User: The target is a class III aminotransferase from Pseudomonadota.

Target sequence: MQQQGAYLQQALHDVLGGLPYVGDTRGRGLFAGVELVCDKERKTAFDPLLKLHAAIKAQCMAHGLLVYPMGGTIDGQRGDHILIAPPFIVSRSELDFVVDTLHKVISEETHKLMRRQP

Starting minibinder: HDLLVTTAVPPDNPEDYRRLLGYDPNAPDGGEGYGIQVRIRSGESVDEAVDKVRAAESAAVERNRSRLSERTLRRFAALQREIERDLRIVLRRR

The two are predicted to dock like this:
């Protein structure tokens, strides 16, 4: 239980924490959150009209991961994050799949949004 | 291919929500009871997949009954309906 929580938190930090549009990977034990920002230094939220949380949901689903990202987490309009709370019996292979899929989808979808900027 | 459903319902209490995001360094470990993770194996029917999700949600609710507000229970129910809809979409394509 505590070992799997530590594994999850470390994996989120190591795999997602370096992405340019991940502002934070936080949580305790098996309750984990990933914050998405359009400017990592300032922690600036994405434009809510882009609906990043919905795009991530759809692309994760296409990879076999059903996750339910949330928008409006800062003030009801801005802020995107993903919450997960795996059970204590979760396997490391399941944790790896979650983290790796989030890495791929977050990277692709945020890059796609930012490429549309001149 | 297998599907993995993994998610959590945000706690009602803003303090618990901030604890998840790391705003309260003194908060105890926790949050297991606010979420589910379910593997749907290749070849499972939509009905089997829905039953697994319902069982996982029921277990999460039972684990945390004394901590769950009526609002949080409604959020679990809404999330369950969304998951079931998505399962019907994804499994129909197969």
């Amino acid at each position: 239980m505590q070992q799997q929580g530590a594994y999850l938190q470390q994996a989120l930090h190591d795999v997602l924490g370096g992405l340019p549009y991940v502002g934070d990977t936080r949580g305790r034990g098996l309750f984990a959150g990933v914050e998405l920002v359009c400017d990592k230094e300032r922690k600036t939220a994405f434009d809510p009209l882009l609906k990043l949380h919905a795009a991530i949901k759809a692309q994760c689903m296409a990879h076999g991961l059903l996750v339910y990202p949330m928008g409006g987490t800062i003030d009801g309009q801005r802020g995107d994050h993903i919450l997960i709370a795996p059970p204590f019996i979760v396997s490391r292979s399941e944790l790896d799949f979650v983290v790796d899929t989030l890495h791929k989808v977050i990277s692709e979808e945020t890059h796609k949004l930012m490429r549309r900027q001149p | 291919h297998d599907l993995l459903v993994t998610t959590a319902v945000p706690p009602d209490n803003p303090e618990d929500y901030r604890r998840l995001l790391g705003y309260d360094p003194n908060a105890p470990d926790g949050g297991e009871g606010y979420g589910i993770q379910v593997r749907i194996r290749s070849g499972e029917s939509v009905d089997e997949a829905v039953d697994k999700v319902r069982a996982a949600e029921s277990a999460a609710v039972e684990r945390n009954r004394s901590r769950l507000s009526e609002r949080t229970l409604r959020r679990f129910a809404a999330l369950q309906r969304e998951i079931e809809r998505d399962l019907r979409i994804v499994l129909r394509r197969r």

Advisor: All structures and binding outcomes here are a model's predictions, not experimental measurements.

User: What happens if the binder changes aspartate 29 to proline and glutamine 37 to methionine?

Advisor: The design ranks about the same, so the starting sequence stays. Met37 lies against the target's Pro86 and Pro87, as glutamine does, and loop position 29 only grazes the target either way.

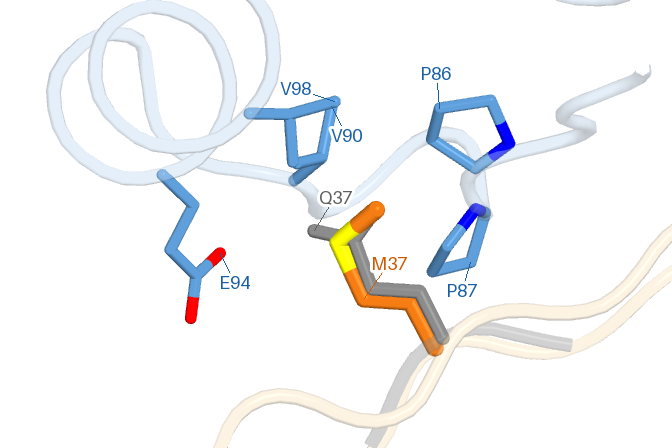
Glutamine 37 to methionine near target Pro86 and Pro87, with the old side chain gray, the new one orange and target residues blue. Each close-up shows one of several predicted models, with close polar atoms joined by dashes; the text follows the consensus of the predictions, so the two can differ.

User: What about alanine 8 to proline with glycine 30 to proline?

Advisor: Predicted affinity rises, making this the best design so far. In the first strand, Pro8 loses a backbone hydrogen bond to target Leu83 but still meets Phe31, Leu83 and Ile84. Pro30 adds a loop contact with target Phe31. Extra packing or stiffening may help, though neither mutation is isolated.

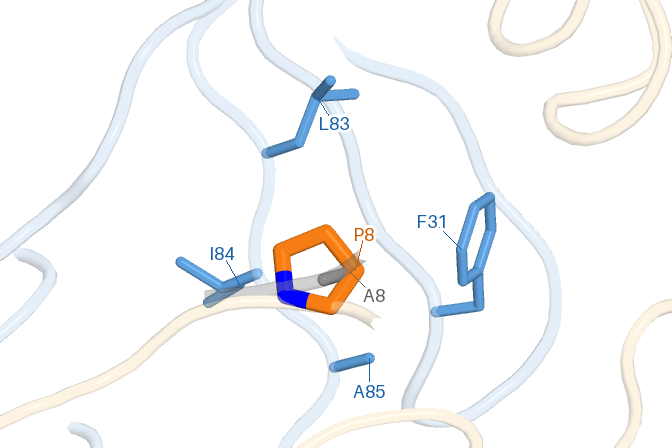
Alanine 8 to proline beside target Phe31, Leu83 and Ile84.

User: And tyrosine 23 to histidine with leucine 79 to valine?

Advisor: This step ranks far lower. Loop residue 23 shifts its hydrogen bond from target Asp24 to Arg26. In the third helix, Val79 loses leucine's contact with target Tyr68, perhaps because it is too short.

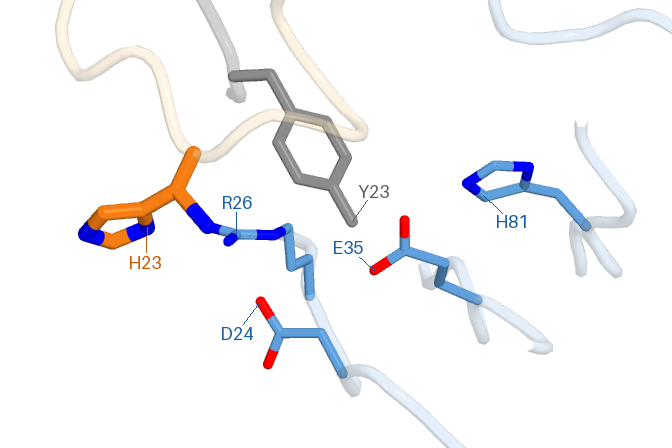
Tyrosine 23 to histidine near target Asp24 and Arg26.

User: How about threonine 6 to tryptophan and glutamine 37 to lysine?

Advisor: Predicted affinity falls sharply. On the strands, Trp6 trades target Val67 for a broader hydrophobic patch, and Lys37 leaves target Pro86 to form a salt bridge with Glu94. However, the binder shifts and its Pro8 and Pro14 lose contacts, which may outweigh those gains.

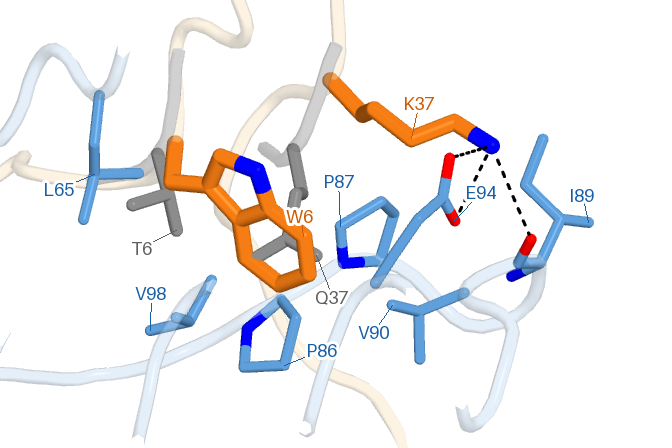
Threonine 6 to tryptophan and glutamine 37 to lysine near target Leu65, Pro86 and Glu94.

User: Leucine 21 to isoleucine and glycine 22 to isoleucine?

Advisor: These are predicted to impair binding greatly. Leu21, in the first helix, nestles among target Arg26, Phe31, Ala32, Gly33 and Leu83, whereas Ile21 reaches only His81. Although Ile22 meets target Arg26, the loss suggests that shape matters alongside hydrophobicity.

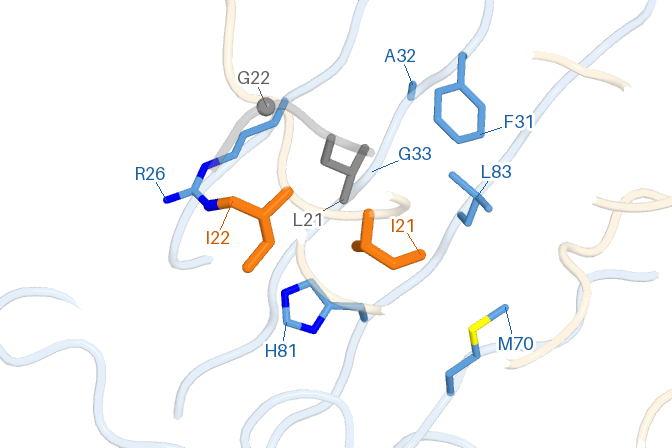
Leucine 21 and glycine 22, each to isoleucine, near target Arg26, Phe31 and His81.

User: What does proline 30 to glycine do with glutamine 37 to methionine?

Advisor: The pair ranks lower. Met37 reaches more of the target, but Gly30 gives up the contact with target Phe31. Since Met37 also appears in the neutral first step, the missing proline is the likelier cause.

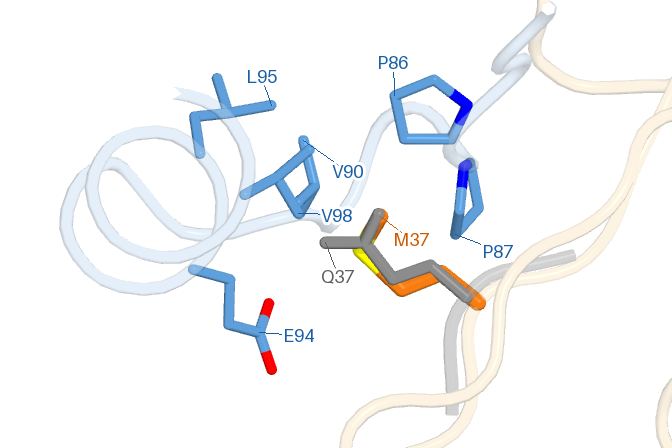
Glutamine 37 to methionine beside target Pro86, Pro87 and Val90.

User: And glutamine 37 to proline with glutamate 82 to arginine?

Advisor: Predicted affinity drops steeply, and the binder cannot be placed reliably. Proline may disrupt the second strand near target Pro86, while arginine would replace a salt bridge to target Lys57 with like charges.

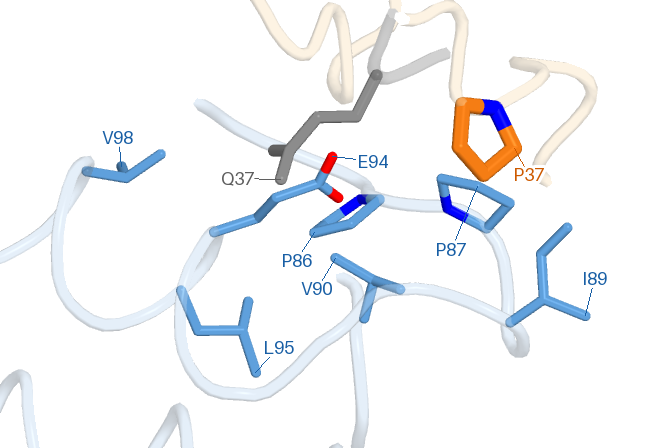
Glutamine 37 to proline, overlaid on the earlier design's pose, near target Pro86 and Pro87.

User: What about valine 5 to tyrosine and leucine 79 to glutamine?

Advisor: The design ranks much lower. Tyr5 keeps the strand's contact with target Leu66 and adds Tyr68, but polar Gln79 no longer rests on that ring. The added contact apparently cannot substitute for leucine's.

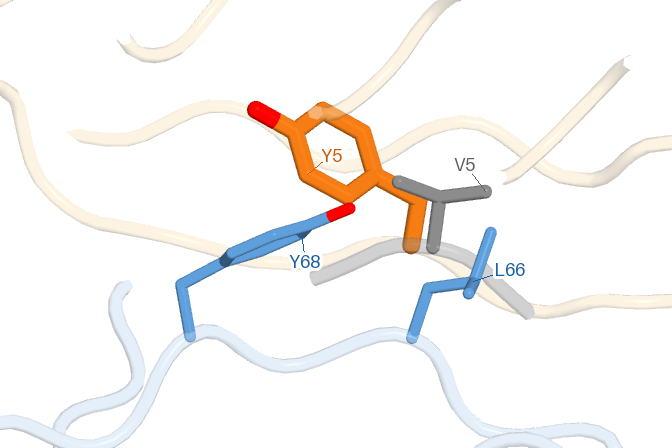
Valine 5 to tyrosine beside target Leu66 and Tyr68.

User: Aspartate 29 to proline with tyrosine 34 to arginine?

Advisor: This is predicted to improve binding and becomes the best design so far. Arg34 lies against target Phe31, as tyrosine does, while Pro29 has less contact with target Arg28 than aspartate. These loop contacts do not explain the gain.

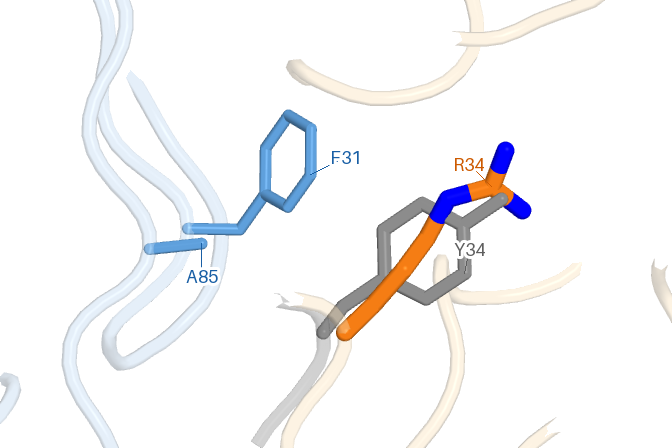
Tyrosine 34 to arginine near target Phe31 and Ala85.

User: How about glycine 35 to arginine and aspartate 86 to serine?

Advisor: The step ranks far lower, with no dependable placement. Serine cannot keep Asp86's salt bridge to target Lys57 and may lose its hydrogen bond to Tyr68. Arginine might also crowd the spot where glycine skims target Ala85.

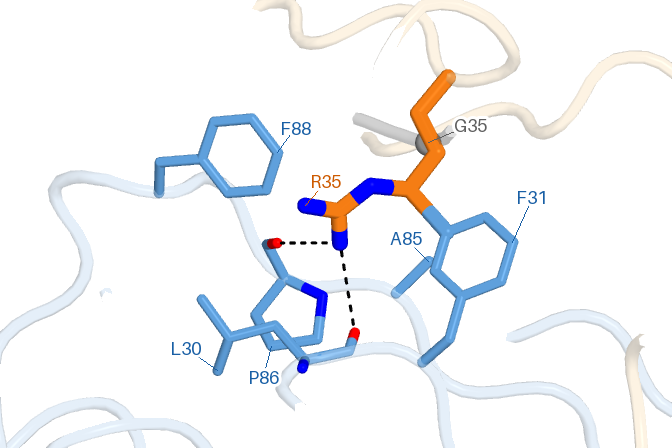
Glycine 35 to arginine near target Phe31, Ala85 and Pro86.

User: And proline 14 to phenylalanine with leucine 21 to methionine?

Advisor: Predicted affinity is essentially unchanged, so neither mutation is kept. Position 14 moves from target Met70 and Gly72 to Thr73 and Ile74. Met21 retains most of leucine's contacts, suggesting that a flexible hydrophobic chain fits there.

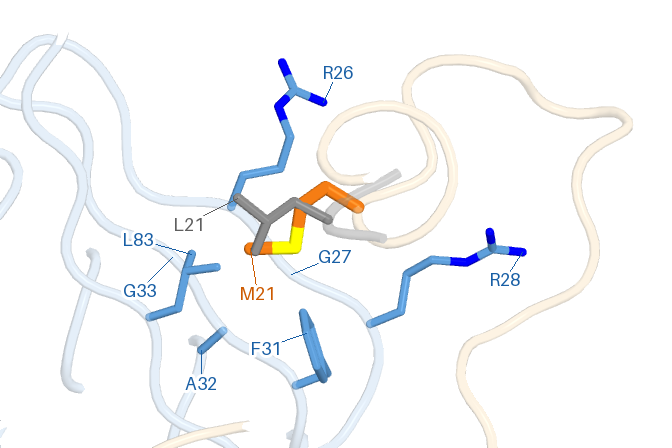
Leucine 21 to methionine among target Arg26, Phe31, Ala32 and Gly33.

User: What follows from leucine 4 to glutamine and glycine 33 to proline?

Advisor: Predicted affinity falls. Gln4 keeps the backbone hydrogen bonds to target Gly64 and Leu66 but loses Leu65. Pro33 gains target Phe88, yet binder Pro8 and Tyr17 part from target Phe31, so either mutation could be responsible.

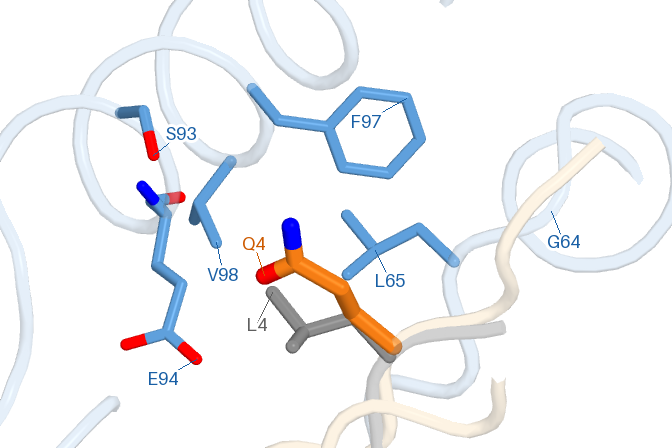
Leucine 4 to glutamine near target Gly64, Leu65 and Phe97.

User: Arginine 75 to isoleucine and glutamate 82 to isoleucine?

Advisor: They are predicted to impair binding severely, leaving the pose uncertain. Arg75 only brushes target Met70, whereas Glu82 pairs with target Lys57 and leans on Tyr68. Removing that acid is the more plausible cause.

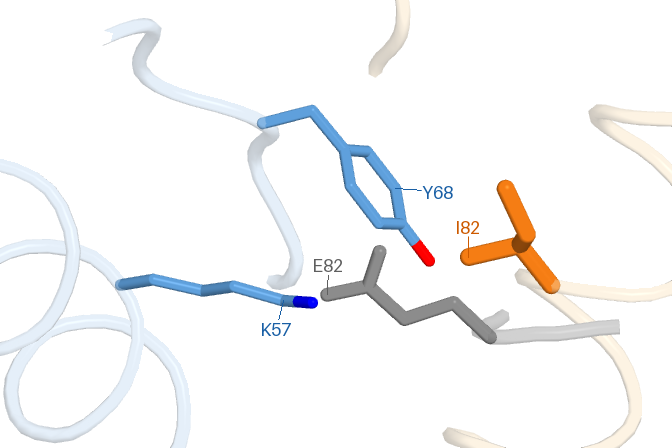
Glutamate 82 to isoleucine beside target Lys57 and Tyr68.

User: What about tyrosine 17 to methionine with leucine 21 to asparagine?

Advisor: This ranks much lower. Tyr17 spans target Phe31, Met70, Thr73 and Leu83, of which methionine keeps only Met70. Asn21 leaves leucine's site to hydrogen-bond with target Thr73 and His81, apparently a poor exchange for the first helix's hydrophobic packing.

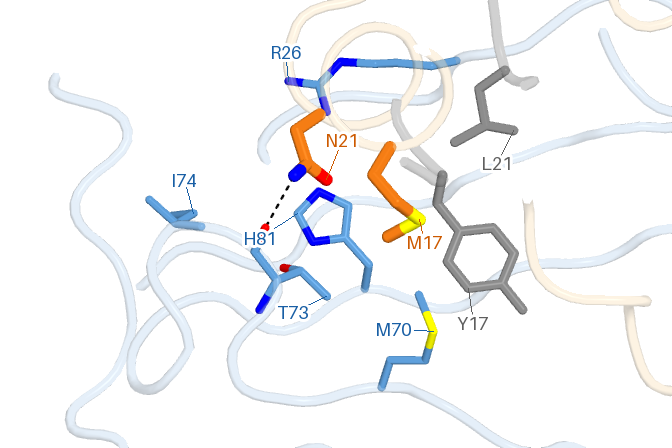
Tyrosine 17 to methionine and leucine 21 to asparagine near target Met70, Thr73 and His81, with the old binder overlaid on the new pose.

User: And arginine 19 to valine with leucine 79 to valine?

Advisor: Predicted affinity falls a long way, and no trustworthy pose emerges. Arg19 hardly reaches target Arg28, so suspicion again rests on shortening Leu79 beside target Tyr68.

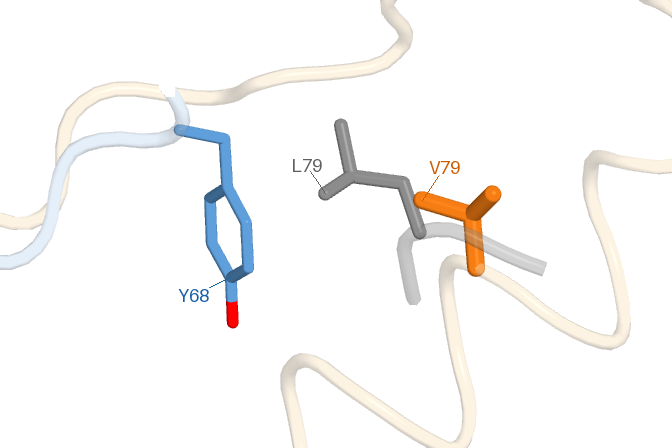
Leucine 79 to valine beside target Tyr68.

User: How about threonine 7 to lysine and valine 90 to serine?

Advisor: The pair ranks far lower. Lys7 loses threonine's faint target contacts, while Ser90 still meets target Met61 but offers less hydrophobic surface. Binder Pro8 and Pro14 also lose contacts, leaving the cause unclear.

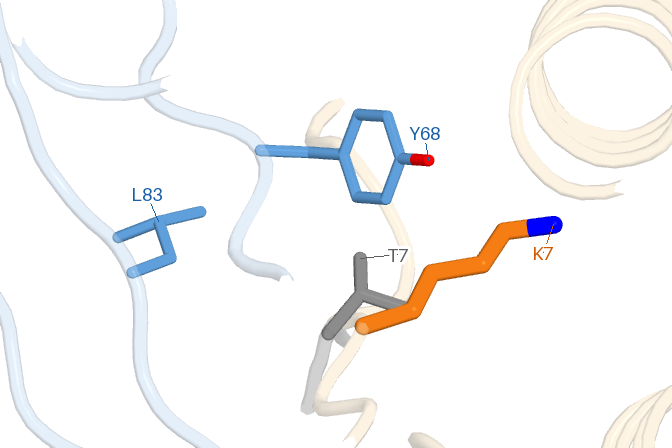
Threonine 7 to lysine near target Tyr68 and Leu83.

User: Leucine 3 to isoleucine with arginine 34 to lysine?

Advisor: These are predicted to impair binding. Position 3 touches target Gly64 either way, but Lys34 loses target Phe31. Arginine's flat end may suit that ring better, since the positive charge is common to both.

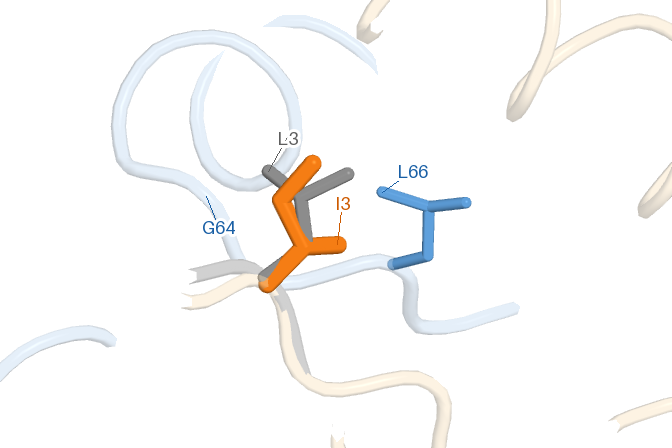
Leucine 3 to isoleucine near target Gly64 and Leu66.

User: Which design is best overall?

Advisor: It combines alanine 8 to proline, aspartate 29 to proline, glycine 30 to proline and tyrosine 34 to arginine. It ranks far higher than the start, with a confidently predicted interface.

Final sequence: HDLLVTTPVPPDNPEDYRRLLGYDPNAPPPGEGRGIQVRIRSGESVDEAVDKVRAAESAAVERNRSRLSERTLRRFAALQREIERDLRIVLRRR

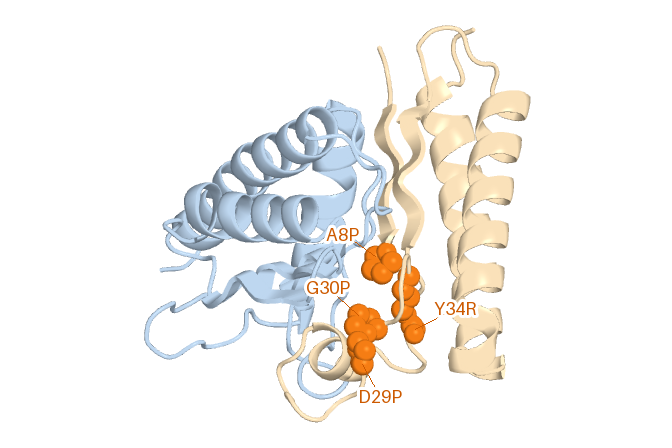
The final complex, with the target pale blue, the binder pale orange and the changed side chains as orange spheres.

User: What does this target want from a binder?

Advisor: The predictions favor a first strand whose Leu4 and Thr6 form backbone hydrogen bonds with the target's Gly64 to Leu66 stretch. Around target Phe31, they favor prolines at binder positions 8 and 30, aromatic Tyr17, Arg34, and leucine or possibly methionine at 21. In the third helix, they favor acids at 82 and 86 facing target Lys57, Leu79 and Ile83 against target Tyr68, and hydrophobic Val90 by target Met61.

Because the mutations come in pairs, the cautions are inferences. Avoid removing those acids, making position 79 shorter or polar, putting isoleucine or asparagine at 21, adding bulk at 6 or 35, or placing proline at 37. New contacts seem to help little when they cost established packing.